Editing a nanobody against an F420-dependent oxidoreductase

The target is a TIGR03667 family PPOX class F420-dependent oxidoreductase: MFTIDANTDFGARVLRRLRDEQVLWLTVVDRKNAPRSMPVWFLWDGETILIYSQPNQLKIRSIEANPNVDLHFNSDPGGGDVVVLLGQARVAPDAPPAVDNAPFVEKYHEPIAGLGMTPQSFSDSYSTPILVTPTRLWGF

The starting nanobody, numbered sequentially rather than by an antibody scheme: QVQLVETGGGLVQPGGSLRLSCTASGFSIEFLEITWYRQAPGKQRELVAVIDDYEDEINYTDSVRGRFTISRDNTKNMVYLQMNSLKPEDTAVYYCNVDGIFSWGQGTQVTVSS

In silico complex, binder last:
């Protein structure tokens, strides 16, 4: 069972960043075996990372063909404070729509408004949930 | 400033044609996949067409296949959607987007009515 050890300085920092920060870089392997990276909004629930995507984007087609993904935060400017999660991604139609996910709406209410959207219109657009199950953590 | 601006919409009779344009500014589309979406009132936004950065994969949702053509001109930083044989079901606001861009344009309204 993968876990993040809250009793270490690193593990505690990782959990704080997963709770508080709004953007991760997602890297997928595309159909030509090339890495493709894009920023994503995400919600950490203590075990998994939930991402809402528009339908049939590159990341969706990529994870359906190859579920291996990388998720990482920006480092600090000197290459420190490194947090990299490796995991398995899947499209998760069983996840609630974004508008019905109260923790997600609470975390992203202001960024959603910054898109000129409401939680409902965001949910109607970003209607494909992706669930990432982390399997390894690397950093310092 | 990163922007995608959609133009070319309008009112047209069933069976008519329109050409939509998507103009990107603040970034180059050359190595990016560009997608056209559409959204009718009260509906979820749906895929219409996608054009890959490799140009060897173009895909359409079934309801527009054979009627719509997506293309790109990287030198003008533009993507196009040629829409032929338009039907009332094609009525929607049309948007272009790139995976990972956190900004949307206002879209362009297409209305097909007799």
């Amino acid at each position: 069972m993968f876990t993040i050890d809250a009793n270490t300085d690193f593990g505690a920092r990782v959990l704080r960043r997963l709770r508080d920060e709004q953007v991760l870089w997602l890297t997928v392997v595309d159909r030509k075996n090339a890495p493709r990276s894009m920023p994503v909004w995400f919600l950490w629930d203590g075990e998994t990372i939930l991402i809402y995507s528009q339908p049939n984007q590159l990341k969706i087609r990529s994870i359906e063909a190859n579920p291996n993904v990388d998720l990482h935060f920006n480092s600090d400017p000197g290459g420190g404070d490194v947090v990299v999660l490796l995991g398995q991604a899947r499209v998760a139609p069983d996840a609630p729509p974004a508008v019905d996910n109260a923790p997600f709406v609470e975390k992203y209410h202001e960024p959603i408004a910054g898109l000129g959207m409401t939680p409902q219109s965001f949910s109607d657009s970003y209607s494909t949930p992706i669930l990432v199950t982390p399997t390894r953590l690397w950093g310092f | 400033q990163v922007q995608l601006v959609e133009t070319g919409g309008g009112l047209v009779q069933p069976g008519g044609s329109l050409r939509l344009s998507c103009t990107a500014s603040g970034f180059s589309i050359e190595f990016l996949e560009i997608t056209w979406y559409r959204q009718a009132p009260g509906k979820q936004r749906e895929l219409v067409a996608v054009i890959d950065d490799y140009e060897d994969e173009i895909n359409y949702t079934d309801s527009v296949r054979g009627r719509f053509t997506i293309s790109r001109d990287n030198t003008k930083n533009m993507v196009y959607l040629q829409m032929n044989s338009l039907k009332p079901e094609d009525t929607a606001v049309y948007y272009c987007n790139v995976d990972g861009i956190f900004s949307w344009g206002q879209g362009t309204q297409v209305t097909v009515s007799s």

All structures and changes in binding here come from computation, not experiment.

What happens with E33K+Y54L+N97S? In the starting binder, Glu33 rests against the target's Leu58 and forms a salt bridge with its Arg61, Tyr54 leans on target Lys32, and Asn97 grazes target Gln54 and Gln57. The predicted effect is strongly negative. No reliable binding pose emerges. Placing lysine beside a positive arginine is a plausible cause, though the other edits may contribute.

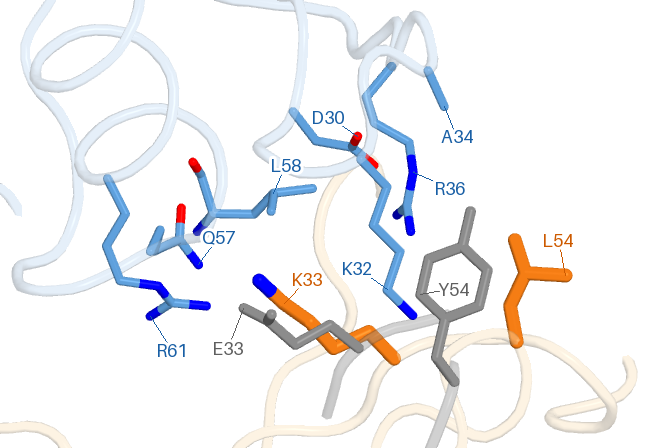
E33K and Y54L near target Lys32, Leu58 and Arg61, with old side chains in gray, new ones in orange and target residues in blue. These views use one predicted model apiece and draw its polar contacts as dashes; the text goes by what most predictions agree on, which may be fewer bonds.

How about D99Y alone? Binder Asp99, in CDR3, contacts target Met38 and Gln57 and engages Lys59 through both a salt bridge and a hydrogen bond to its backbone. This edit is expected to reduce affinity. The variant cannot be placed with confidence, probably because a bulky, neutral ring cannot replace a small acid paired with lysine.

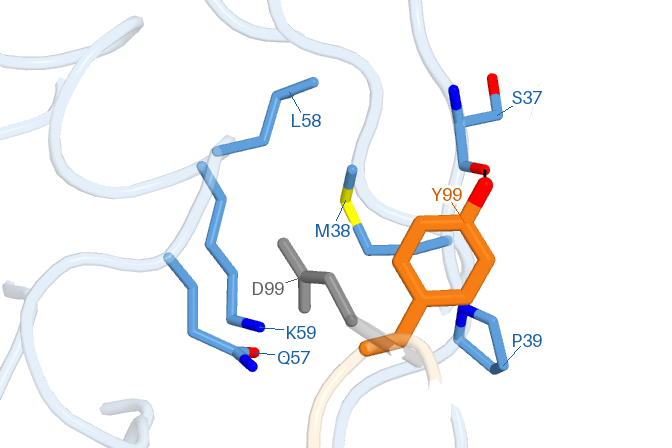
D99Y beside target Met38, Gln57 and Lys59.

Does S103Y matter, given that binder Ser103 only brushes target Leu115? Predicted binding is essentially unchanged, so the starting design remains the incumbent, the best so far. Tyrosine makes the same glancing contact despite its size.

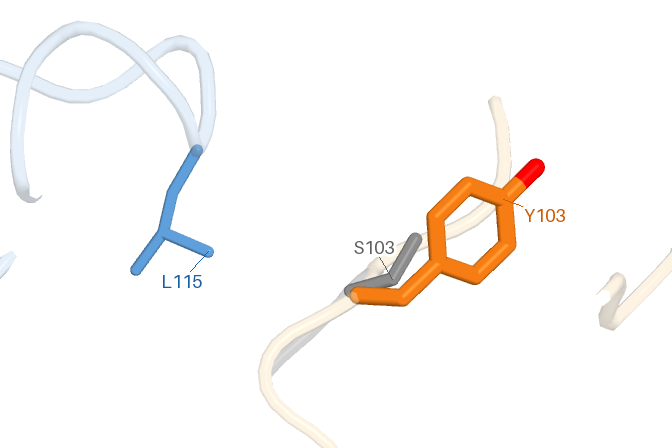
S103Y next to target Leu115.

What does V50G+D53N+F102W+S103N do? Binder Asp53 pairs with target Arg36, and Phe102 lies against target Pro39, Val40 and Trp41. Val50 and Ser103 skim the target's Arg61 and Leu115, respectively. The combination is expected to hurt badly. With no dependable pose to inspect, the lost charge and the larger ring are only suspects.

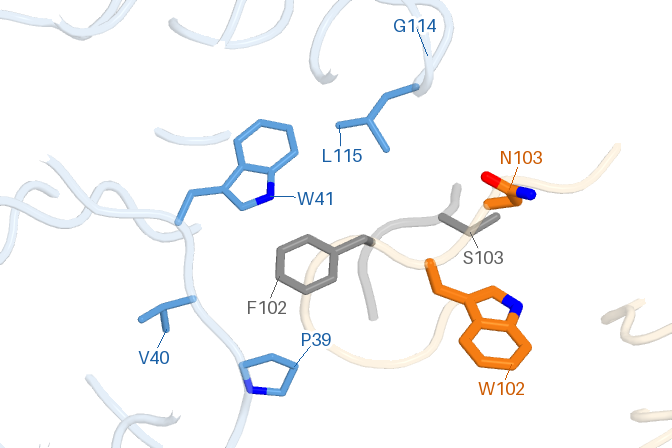
F102W and S103N with target Pro39, Val40, Trp41 and Leu115.

What comes of E57F, which replaces a CDR2 glutamate that forms a salt bridge with target Arg31? It is expected to enhance affinity, and this variant becomes the incumbent. Phe57 settles against a different target arginine, Arg61. Elsewhere, the backbone of binder Phe31 gains a hydrogen bond to target Arg36, binder Tyr37 switches its hydrogen bond from target Pro55 to Gln54, and a backbone bond to target Asp124 is lost. Aromatic rings pair well with arginine's flat, charged end, which may explain the gain.

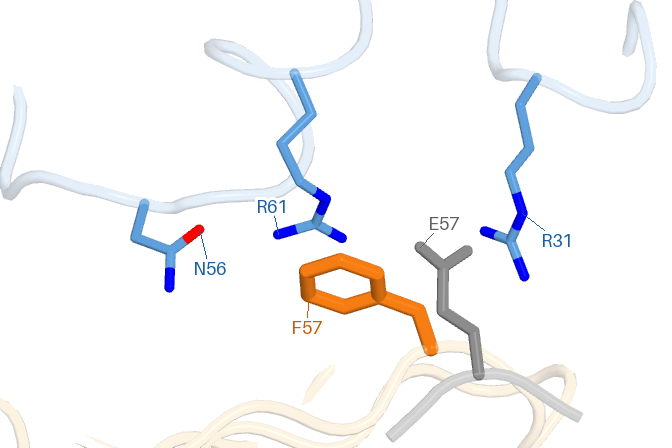
E57F among target Arg31, Asn56 and Arg61.

How does F31L+D52N+D56R fare on this background? Binder Phe31 reaches target Arg36 through its backbone, Asp52 pairs with target Arg31, and Asp56 pairs with both Arg31 and Lys32. Here the predicted effect is negative. Leu31 keeps the backbone bond, but Asn52 and Arg56 make no salt bridges. Binder Asp53 also loses its bridge, although Glu55 gains one with target Arg61. Removing acids from a loop facing positive residues is the likely cost.

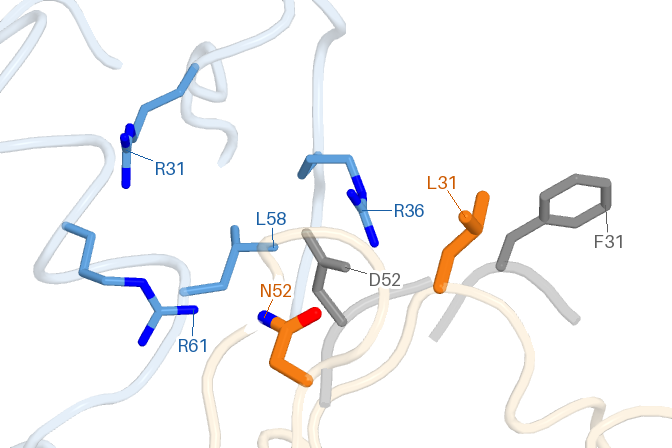
D52N and F31L near target Arg31, Arg36, Leu58 and Arg61.

What about E33D+Y54E+D56E? In the incumbent, Glu33 pairs with target Arg61, touches Leu58 and hydrogen bonds to that leucine's backbone. Binder Tyr54 bonds to target Asp30 and touches Lys32, while Asp56 pairs with target Arg31 and Lys32. These edits are expected to hurt. Each new acid forms a salt bridge, but the Leu58 contacts at position 33 vanish, as do those of binder Asp53 with target Arg36 and binder Trp104 with target Met117. Matching charges is apparently not enough.

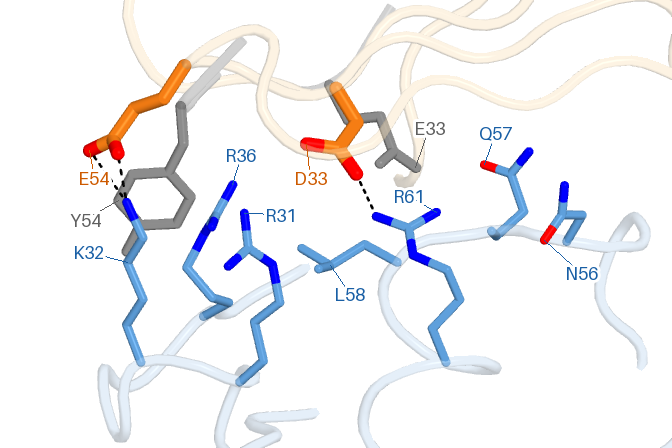
E33D and Y54E with target Lys32, Leu58 and Arg61.

Where does E33R+D99M+F102Y lead? Binder Glu33 and Asp99 pair with target Arg61 and Lys59, respectively, and Phe102 covers the target stretch from Pro39 to Trp41. The set is expected to reduce affinity sharply. No trustworthy pose results, perhaps because both acids are gone and a new positive charge faces Arg61.

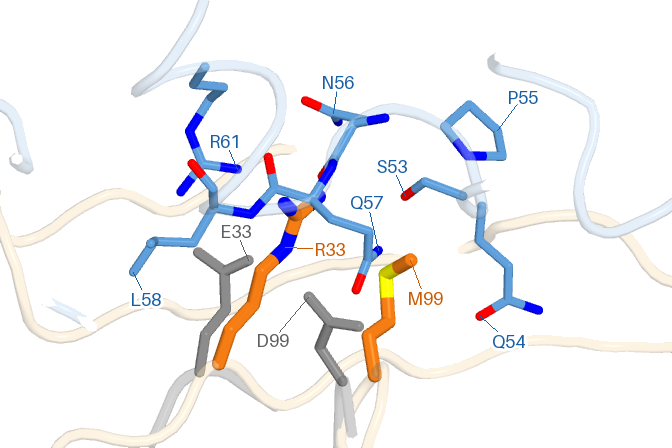
E33R and D99M, laid onto the earlier design's pose, near target Gln57, Leu58 and Arg61.

How does Y54R+F57M+S103D compare? Binder Tyr54 contacts target Asp30 and Lys32, Phe57 sits against target Arg61, and Ser103 just reaches target Leu115. The predicted effect is negative. Arg54 brings a like charge close to Lys32, Met57 finds no lasting partner, and Asp103 stays peripheral. Framework contacts also shift, but repulsion and the missing ring at 57 seem the likeliest causes.

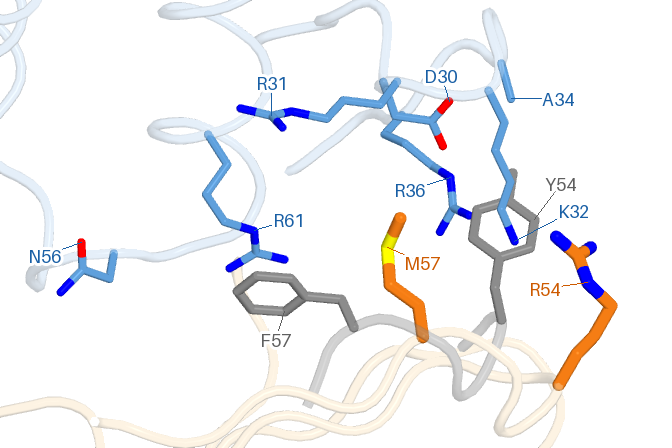
Y54R and F57M near target Asp30, Lys32 and Arg61.

What follows from F57Y+N59H+G100T+I101P? Apart from Phe57 on target Arg61, these binder residues touch little: Asn59 grazes target Asn56, Gly100 grazes target Pro39, and Ile101 has no consistent contact. Together the edits are expected to help, and all are carried forward. Tyr57 stays on Arg61, His59 hydrogen bonds to Asn56, Thr100 meets Pro39, and Pro101 nestles against target Pro39 and Trp41, while binder Phe102 leaves that patch. Closer packing in CDR2 and CDR3 may be responsible, but no single edit can take the credit.

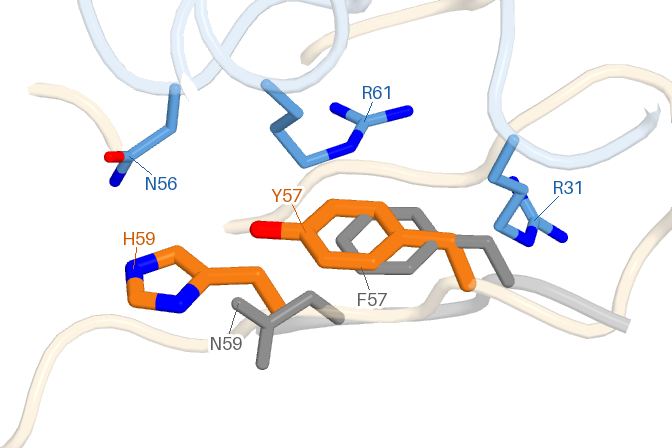
F57Y and N59H beside target Asn56 and Arg61.

What is the effect of E30G+E33D+Y54E+H59N? Binder Glu30 has no regular partner, Glu33 contacts target Gln57, Leu58 and Arg61, Tyr54 meets target Asp30 and Lys32, and His59 bonds to target Asn56. This combination is expected to reduce affinity. Gly30 remains unengaged and Glu54 pairs with Lys32, but Asp33 loses Gln57 and Asn59 scarcely reaches Asn56. A looser fit along that target loop may outweigh the new salt bridge.

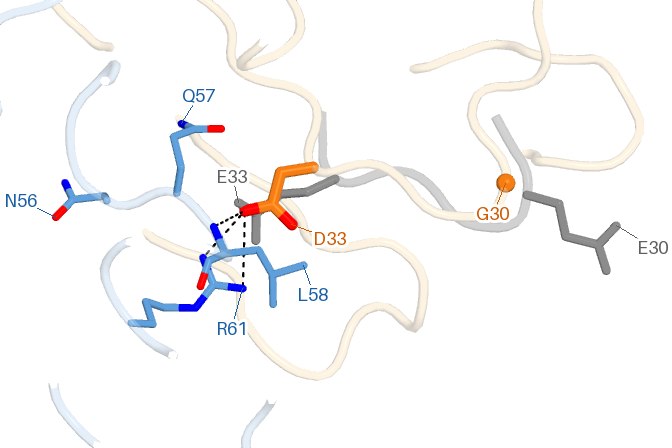
E33D and E30G, shown with target Gln57, Leu58 and Arg61.

And F31L+E33D+Y57D? Binder Phe31 has its backbone bond to target Arg36, Glu33 contacts target Gln57, Leu58 and Arg61, and Tyr57 lies against that same arginine. The predicted effect is large and negative. Yet these contacts survive, and Asp57 even adds a salt bridge to Arg61, while binder Pro101 slips off target Pro39. Losing the ring at 57 may matter, but the contacts do not explain so large a drop.

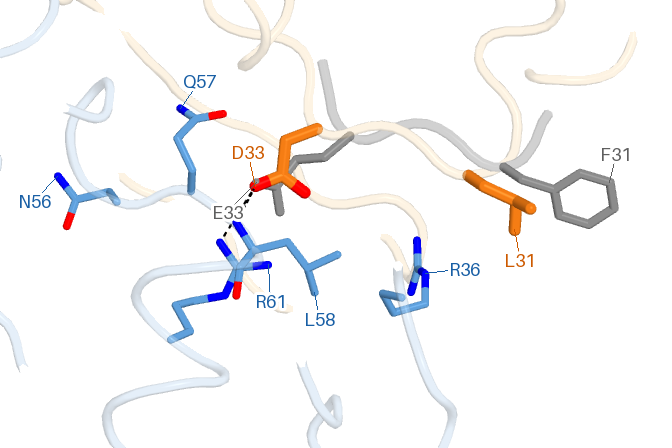
E33D and F31L near target Arg36, Gln57, Leu58 and Arg61.

How does E33Y+Y54E+D56E turn out? It replaces binder Glu33, paired with target Arg61; Tyr54, on target Asp30 and Lys32; and Asp56, paired with target Arg31 and Lys32. The edits are expected to enhance affinity, making this variant the incumbent. Tyr33 spreads across target Gln57, Leu58 and Arg61 and hydrogen bonds to the arginine, while both new glutamates pair with Lys32. Binder Tyr57 gains a hydrogen bond to target Asn56, and the salt bridges to Arg31 disappear. The same Y54E+D56E pair was expected to hurt alongside E33D, which suggests that Tyr33's broader contact matters, although the backgrounds differ too.

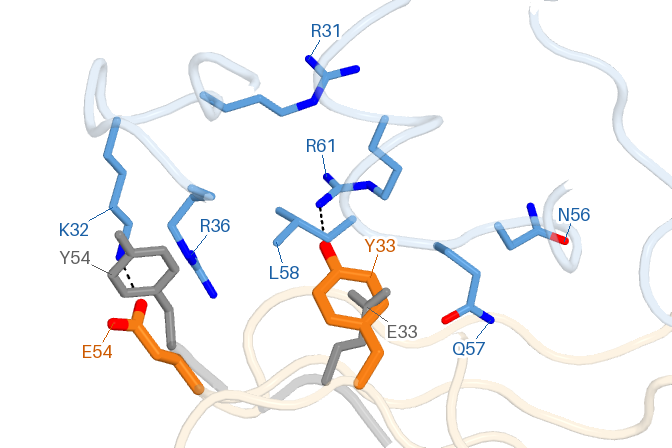
E33Y and Y54E with target Lys32, Gln57, Leu58 and Arg61.

What does S28T+E30D+I34M bring? None of these binder CDR1 residues consistently touches the target. The predicted effect is about neutral, and the incumbent stays. The replacements make no steady contact either, which probably explains the result.

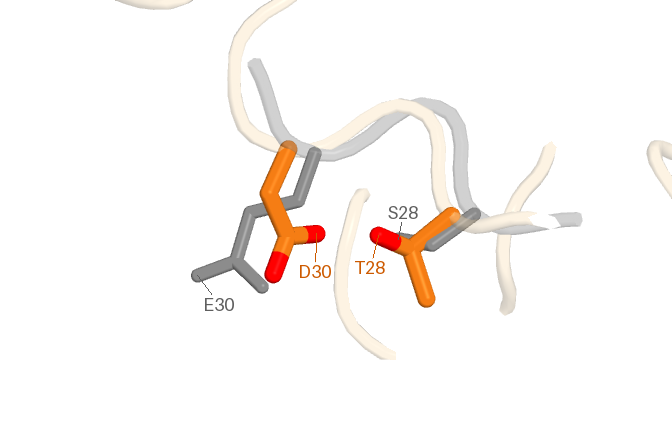
S28T and E30D, with no target residue close enough to draw.

What happens with Y57Q? Binder Tyr57 lies against target Asn56 and Arg61 and hydrogen bonds to the asparagine. The edit is expected to hurt. Gln57 still touches Arg61 but trades Asn56 for target Arg31, and binder Tyr33 loses its hydrogen bond to Arg61. As the other variants at 57 suggest, this site seems to prefer a ring.

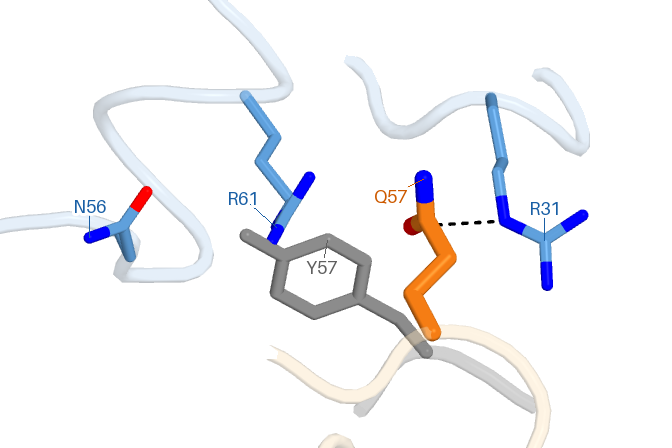
Y57Q among target Arg31, Asn56 and Arg61.

The best design overall carries E33Y+Y54E+D56E+E57Y+N59H+G100T+I101P. It is predicted to bind far better than the start, with moderate confidence in the modelled interface.

Its sequence is: QVQLVETGGGLVQPGGSLRLSCTASGFSIEFLYITWYRQAPGKQRELVAVIDDEEEYIHYTDSVRGRFTISRDNTKNMVYLQMNSLKPEDTAVYYCNVDTPFSWGQGTQVTVSS

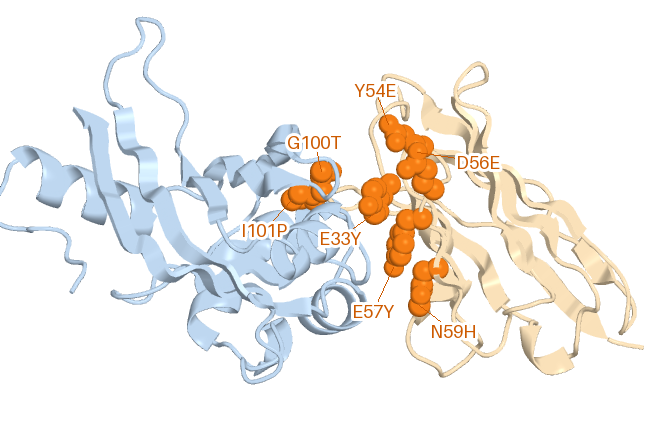
The final complex, with the target in pale blue, the binder in pale orange and side chains that differ from the start as orange spheres.

The predictions favor a binder that covers the target from Gln54 to Arg61 with aromatic and hydrogen-bonding side chains. The clearest preference, supported by single edits, is for phenylalanine or tyrosine at binder position 57, against target Arg61. Binder Tyr33 and His59 extend that coverage, Thr100 bonds through its backbone to target Tyr126, and Pro101 meets target Trp41, though each arrived with other edits. The binder's framework also takes part through Tyr37, Gln44, Leu47 and Trp104, which were never varied.

The predictions also favor acids facing the target's other positive residues: binder Asp99 at Lys59 and, less certainly, Asp53 at Arg36 and Glu54 and Glu56 at Lys32. They argue against tyrosine at binder position 99 and a nonaromatic residue at 57, even one that offers a salt bridge. On the weaker evidence of combined edits, they also disfavor aspartate at 33 and positive side chains at 33, 54 and 56.